# Nanobody variants against a Verrucomicrobiota L,D-TPase domain

The target was an L,D-TPase catalytic domain-containing protein from Verrucomicrobiota.

Target sequence: MRNFKFLEDLARYNPHAKTLLHINIGEQKLYVIDVPSQKSEQEYTISTSENEPSYEEGSNGTPMGWFEISEKIGAEAPSGMVFKGRKATGKCFWEYPKEEQSSDFVTTRILRLNGLEAGVNDNTLSRYVYIHGTNHENDIGIPKSHGCIRMLNKDVIELFDFTPVKTMLYIER

Starting nanobody, numbered sequentially: DVQLQESGGGLVQAGGSLRLSCAASGSILSFISVGWWRQAPGKEREFVARIYSSGRIRLADSVKGRFTISIDSAENTLALQMNRLKPEDTAVYYCFAEDEGNYWGQGTQVTVSS

This is the structural model for those sequences.
């Protein structure tokens, strides 16, 4: 049985939360936790940064601590839709030239993270740290991003539909 | 290319039931998600029900407790069981499937008379 000690601090940020997203960087997992029962109801394999966790702009490290989902982009977009500057391009990643596909695209859905720890992670939104899909699905389970949290396209579609804006998120090593 | 065909629509009195079915040209279990939307005259299309590849089910609040969505893997069909129908359920019901693109059926009319 998992023991979620961080749930003791959740009430400080949202005393009425029913659902919490929990990212464990070491496990490369995102858990959807039912707060009343303190049990994981769903889990997804993810890919976080290849660099050490970091709060610094330009570090390419995934930030840690307490966040909320501040914005959701890409509702009803087809799986594989490429986003640039948080706008759908109208092309799915397989429609791009093969040489461009070696780059990691932001695909399918975007959930933006807003850090809630003043002076620590509250620059996260301006660092453009997201949960999003990727064209490099074979890397999911391996920390190979440049700061964002990447998911299989099918998984981020499901997470998106079940995750309202303001949903709490906790990221730890 | 995915083909979807709805059936089971019709005219029913308020309080009655209908069962919609949707046949797909590919395996229903292989889609990212499958579901139902509806469109009443003069209104925008609205979400009704969806099943994801994980097996999780999402229902619109307006139909919770009255509608049930299911997959019959042996028949390769998606079903929508609609109970305790109300006049406001009157709409064209569209089968939906998600894969590399979004696919829609032709729609089946459901009319609920008072």
């Amino acid at each position: 049985m998992r023991n979620f000690k961080f749930l003791e601090d959740l009430a400080r940020y949202n005393p009425h939360a029913k659902t919490l997203l929990h990212i464990n960087i070491g496990e490369q997992k995102l858990y959807v936790i039912d707060v009343p029962s303190q049990k994981s109801e769903q889990e997804y394999t993810i890919s976080t940064s290849e660099n050490e966790p970091s709060y610094e702009e330009g570090s390419n490290g995934t930030p840690m601590g307490w966040f909320e989902i501040s914005e959701k982009i890409g509702a009803e977009a087809p799986s594989g839709m490429v986003f640039k500057g948080r706008k759908a391009t109208g092309k799915c990643f397989w429609e791009y030239p093969k040489e461009e596909q070696s780059s990691d695209f932001v695909t399918t859905r975007i959930l933006r993270l807003n850090g809630l720890e003043a002076g620590v992670n509250d620059n996260t939104l301006s660092r453009y740290v997201y949960i999003h899909g990727t064209n490099h699905e074979n890397d999911i389970g391996i920390p190979k991003s440049h700061g964002c949290i990447r998911m299989l396209n099918k998984d981020v579609i499901e997470l998106f539909d079940f995750t309202p804006v303001k949903t709490m998120l906790y990221i730890e090593r | 290319d995915v083909q979807l065909q709805e059936s089971g629509g019709g005219l029913v009195q308020a309080g009655g039931s209908l069962r919609l079915s949707c046949a797909a040209s590919g395996s229903i279990l292989s889609f990212i998600s499958v579901g139902w939307w509806r469109q009443a005259p003069g209104k925008e299309r609205e979400f009704v029900a969806r099943i994801y590849s994980s097996g999780r089910i999402r229902l619109a609040d307006s139909v919770k407790g009255r509608f049930t969505i299911s997959i019959d893997s042996a028949e390769n069909t998606l079903a929508l069981q609609m109970n305790r129908l109300k006049p406001e359920d009157t709409a064209v019901y569209y089968c939906f499937a998600e894969d590399e693109g979004n696919y829609w059926g032709q729609g089946t009319q459901v009319t609920v008379s008072s």

Every structure here was modelled, and every verdict on binding came from computation rather than experiment.

## Y52R and S53T

Both swaps were in the binder's CDR2. Y52 lay against the target's helical residues E158, D161 and F162 and hydrogen-bonded to D161, while S53 only grazed target K154. The variant ranked far lower and could not be placed reliably on the target. Losing the well-connected tyrosine was the likelier cause, though the swaps were not separated. The starting design remained the template.

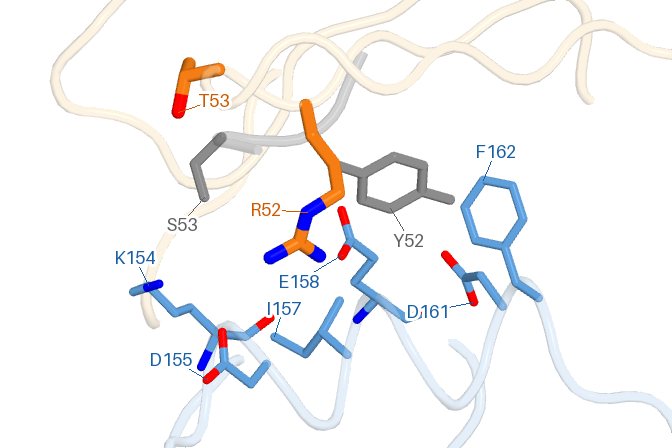
Y52R and S53T laid onto the earlier pose near target K154, E158, D161 and F162, with old side chains gray, new ones orange and target residues blue. These views use one predicted model apiece and draw its polar contacts as dashes; the text goes by what most predictions agree on, which may be fewer bonds.

## R56F and E100Y

In CDR2, R56 rested on target E158 and F162, and in CDR3, E100 leaned on target W94. Making both aromatic was predicted to diminish binding sharply, and neither swap was kept. No dependable pose emerged. Rigid rings may have fitted poorly where flexible chains had been, but either swap could have been responsible.

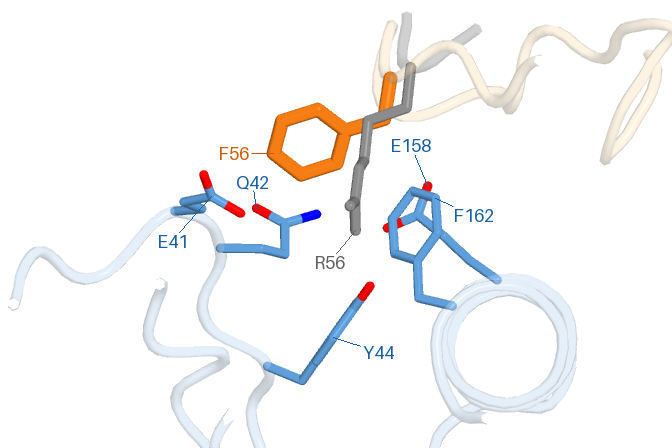
R56F beside target Q42, Y44, E158 and F162.

## S53N

This swap changed only CDR2's S53, at the fringe of target K154. The variant ranked lower and was set aside. N53 still just brushed K154, and binder R58 gained contact with target D161, neither of which explained the decline.

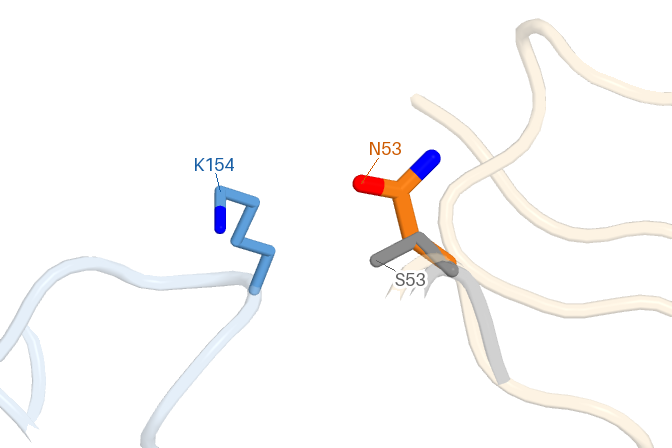
S53N next to target K154.

## R58L and E100M

Binder R58, in CDR2, touched target F162, and E100 touched target W94. With both replaced, the nanobody was predicted to bind more tightly, and it became the template. L58 and M100 kept the same partners. These uncharged chains plausibly suited the aromatic surfaces better, although the gain belonged to the pair.

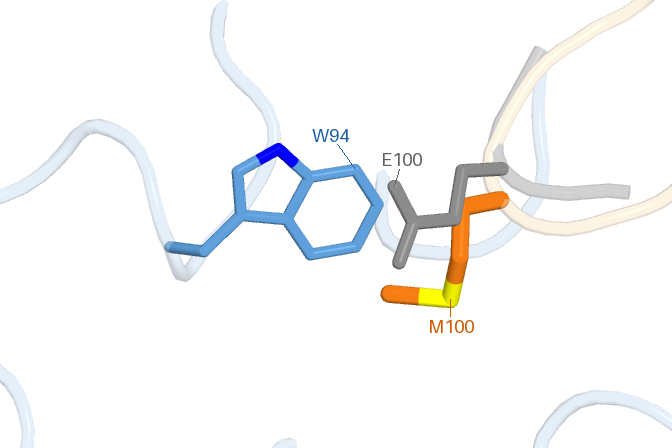
E100M against target W94.

## L58F

The template's L58, lying on target F162, was enlarged to phenylalanine. Predicted binding fell steeply, so leucine stayed. F58 reached target D161 as well as F162, and binder R50 sat near the likewise positive target R109. The ring may have crowded D161, an acid that binder R50 and Y52 both engaged.

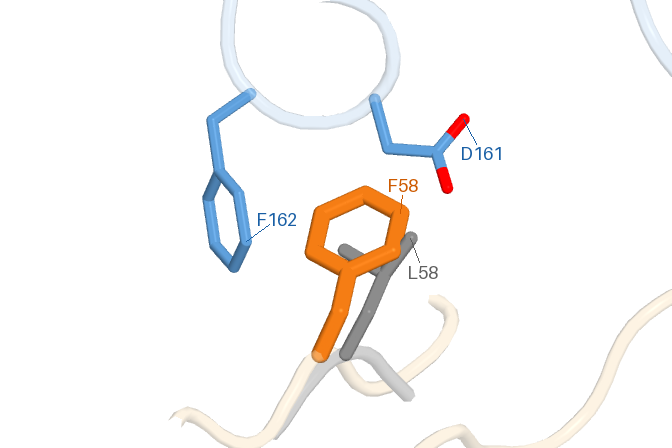
L58F with target D161 and F162.

## Y52Q and L58G

These CDR2 swaps replaced Y52, which spanned target E158, D161 and F162, and L58, which also met F162. The variant ranked far below the template and was dropped. Its position on the target was uncertain. Removing a ring and a whole aliphatic side chain probably left too little to cover F162.

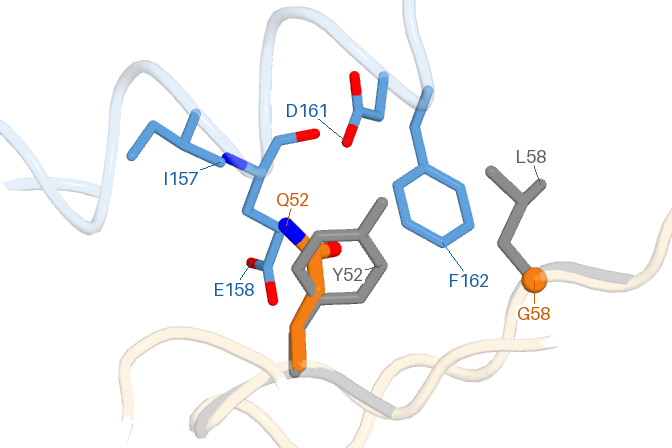
Y52Q and L58G laid onto the earlier pose, by target I157, E158, D161 and F162.

## M100R

CDR3's M100 rested against target W94. Arginine in its place was predicted to boost binding and entered the template. R100 kept the W94 contact, and the gain came even with binder R50 close to target R109. Arginine can lay its long chain along a tryptophan and add a cation–π attraction, a possible advantage over methionine or glutamate.

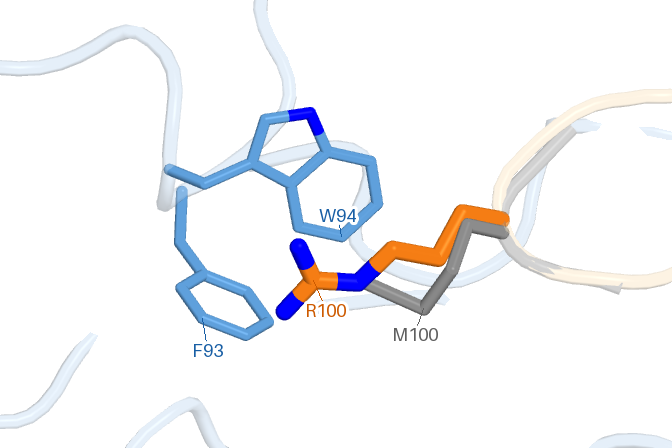
M100R beside target F93 and W94.

## R50L and R100G

In CDR2, R50 formed salt bridges with target E76 and D161, despite lying near R109, and in CDR3, R100 covered target W94. The double swap was predicted to bind far more weakly and was discarded.

L50 made no lasting contact, and G100 merely skimmed target P78 and S79. Framework residue W37 lost its contact with target E76, while binder R56 picked up target Q42. Escaping the like charge of R109 apparently could not offset losing the salt bridges and the W94 contact together.

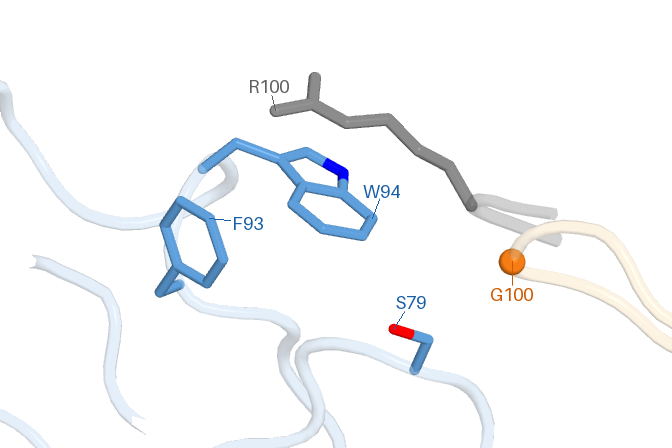
R100G near target S79, F93 and W94.

## L29F and E98H

L29, in CDR1, had no consistent partner on the target, and E98, in CDR3, lightly touched target A77, S79, R109 and I157. The variant ranked higher, and both swaps were carried forward.

F29 also stayed clear of the target. H98 hydrogen-bonded to R109 and the A77 backbone and settled against P78 and I157. Binder D99 gained a main-chain hydrogen bond with target S79, R56 gained contact with Q42 and a salt bridge to E158, and R50 no longer sat near R109. A closer fit of CDR3 to the target loop seemed the likely reason, though F29 could have helped indirectly.

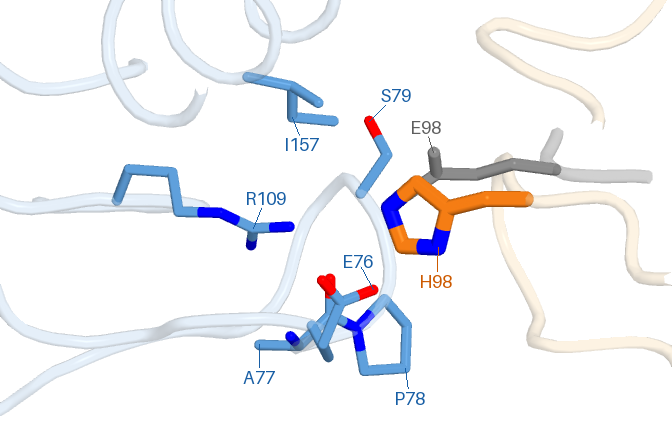
E98H among target E76, A77, P78, S79, R109 and I157.

## N102L

The binder's N102, in CDR3, hydrogen-bonded to the backbone of target E76. Leucine here was predicted to diminish binding greatly, and the template kept asparagine. L102 touched target P78, but its side chain could not supply that bond. H98 traded its bonds to A77 and R109 for one to the S79 backbone, and the bond between D99 and S79 disappeared. This suggested that N102 helped hold CDR3 in register.

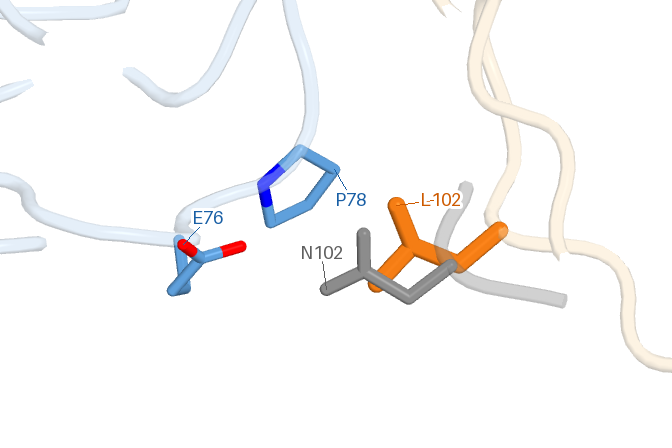
N102L by target E76 and P78.

## Y52N and R56K

Binder Y52 still covered target E158, D161 and F162, while R56 contacted Q42 and F162 and formed a salt bridge with E158. Together the swaps ranked far lower, leaving the template unchanged. The model gave no trustworthy arrangement of the complex. Lysine preserved the charge, but asparagine probably could not replace tyrosine's broad face; their separate effects were unknown.

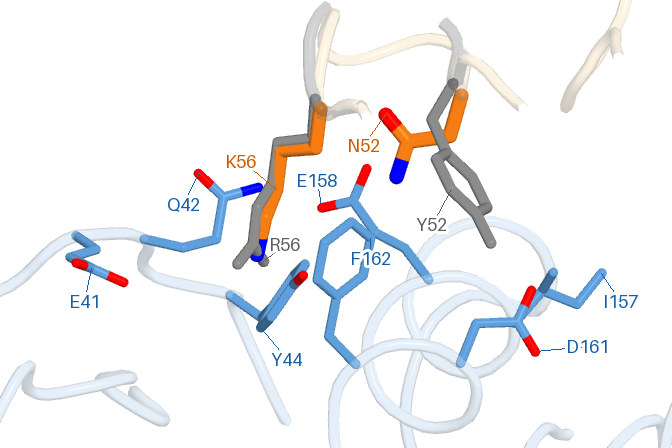
Y52N and R56K laid onto the earlier pose, near target Q42, Y44, I157, E158, D161 and F162.

## H98I

CDR3's H98 hydrogen-bonded to target R109 and the A77 backbone and touched P78 and I157. With isoleucine, the binder was predicted to bind more tightly, making this the new template. I98 gave up those hydrogen bonds and nestled against E76 and P78, and binder N102 also came into contact with P78. A snug nonpolar fit against the loop was apparently worth more than histidine's polar contacts.

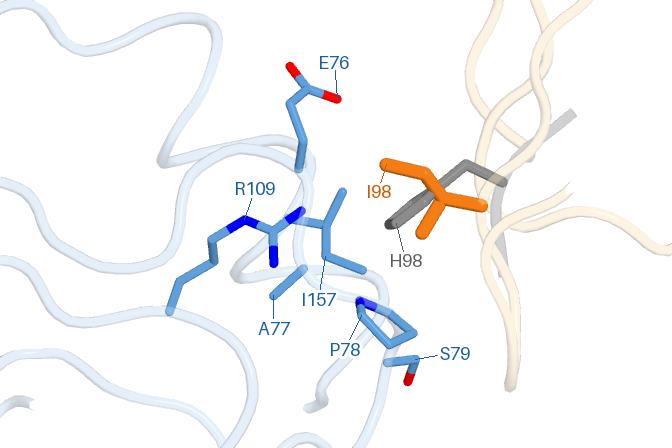
H98I with target E76, A77, P78, S79, R109 and I157.

## N102H

Binder N102 now touched target P78 as well as bonding to the E76 backbone. The histidine variant ranked far lower and was not adopted. H102 kept only the P78 contact. I98 lost E76, D99 lost its bond to S79, and R56 exchanged its E158 salt bridge for a hydrogen bond to target Y44. As with leucine, losing the backbone bond appeared to unsettle CDR3, so polarity alone was not enough.

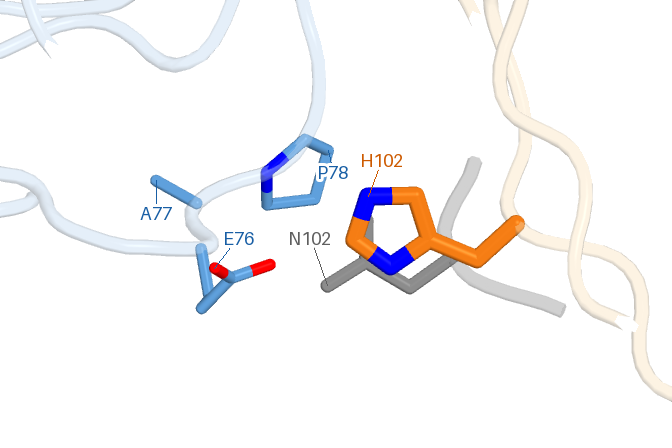
N102H beside target E76, A77 and P78.

## R50Q and Y52E

In CDR2, R50 bridged target E76 and D161, and Y52 lay across E158, D161 and F162. Changing both was predicted to diminish binding severely, and the template stood. The nanobody took a different pose, with Q50 touching E76 and hydrogen-bonding to the backbone of target A75, which E52 only grazed. Removing a positive charge and adding a negative one probably made CDR2 a poor match for the acidic helix.

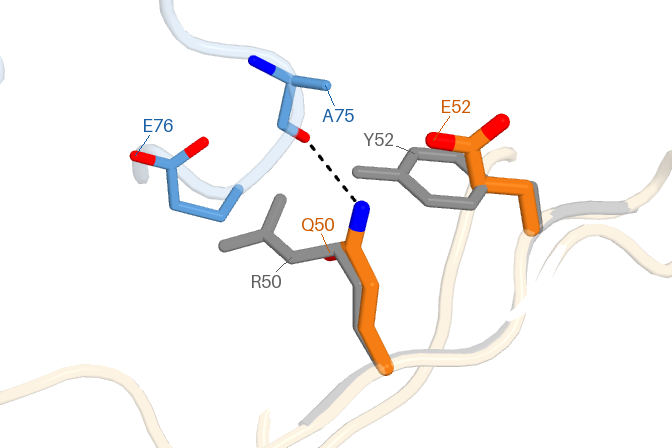
R50Q and Y52E near target A75 and E76, with the old binder laid onto the new pose.

## R50K and R56K

Binder R50 formed salt bridges with target E76 and D161, while R56 formed one with E158 and rested on F162. The double lysine variant was predicted to bind much more weakly and was not retained. K50 kept its salt bridges, whereas K56 still touched E158 and F162 but lost the ionic pairing. Arginine's longer reach and flat, multi-donor tip may have mattered at either position or both.

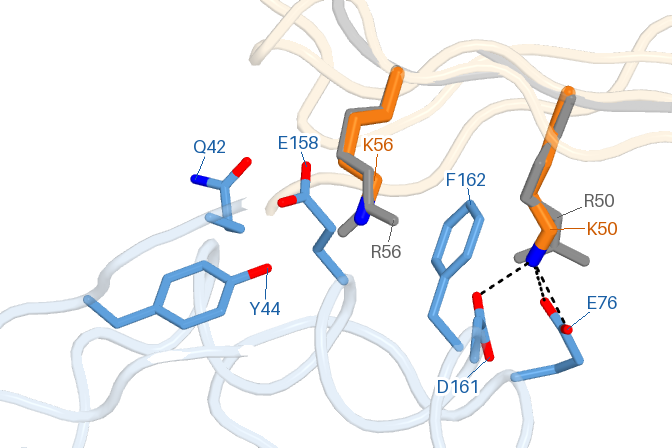
R50K and R56K with target Q42, Y44, E76, E158, D161 and F162.

## The resulting design and the target's preferences

The best design was the H98I variant, which differed from the start by L29F, R58L, E98I and E100R. It ranked far higher than the starting nanobody, and its interface was modelled with confidence.

Final sequence: DVQLQESGGGLVQAGGSLRLSCAASGSIFSFISVGWWRQAPGKEREFVARIYSSGRILLADSVKGRFTISIDSAENTLALQMNRLKPEDTAVYYCFAIDRGNYWGQGTQVTVSS

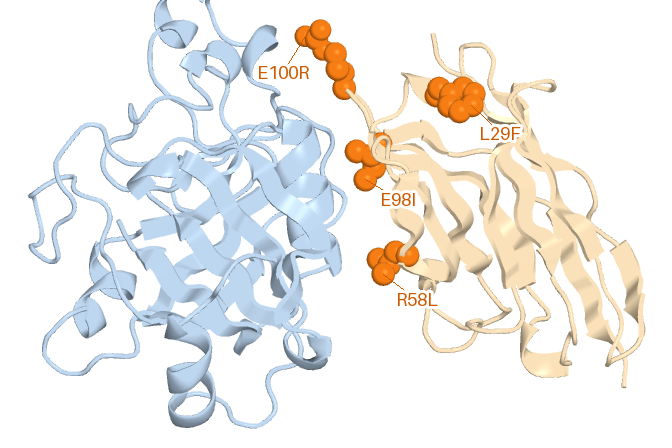
The final complex, with the target pale blue, the binder pale orange and side chains that differ from the start shown as orange spheres.

On the target's helix, the predictions favored a CDR2 that paired with the acids while covering F162. That meant arginine at binder position 50 for D161 and the loop residue E76, tyrosine at 52 across E158, D161 and F162, arginine at 56 for E158, and leucine at 58 on F162. Every variant that altered 50, 52 or 56 ranked far lower, although each carried a second swap. Binder S54 bonded to E158, I32 met K154 and I157, and W37 met E76, but these positions were never varied.

Along the target loop from E76 to S79, the predictions favored nonpolar isoleucine at binder position 98, the main-chain bond from D99 to S79, and asparagine at 102 to reach the E76 backbone. Against target W94, arginine at 100 did best. F29 came along without a demonstrated role.

Single swaps argued against phenylalanine at 58, asparagine at 53, and leucine or histidine at 102. Paired swaps cautioned against giving up Y52, stripping 58 or 100 down to glycine, making both 56 and 100 aromatic, and treating lysine as a stand-in for the CDR2 arginines.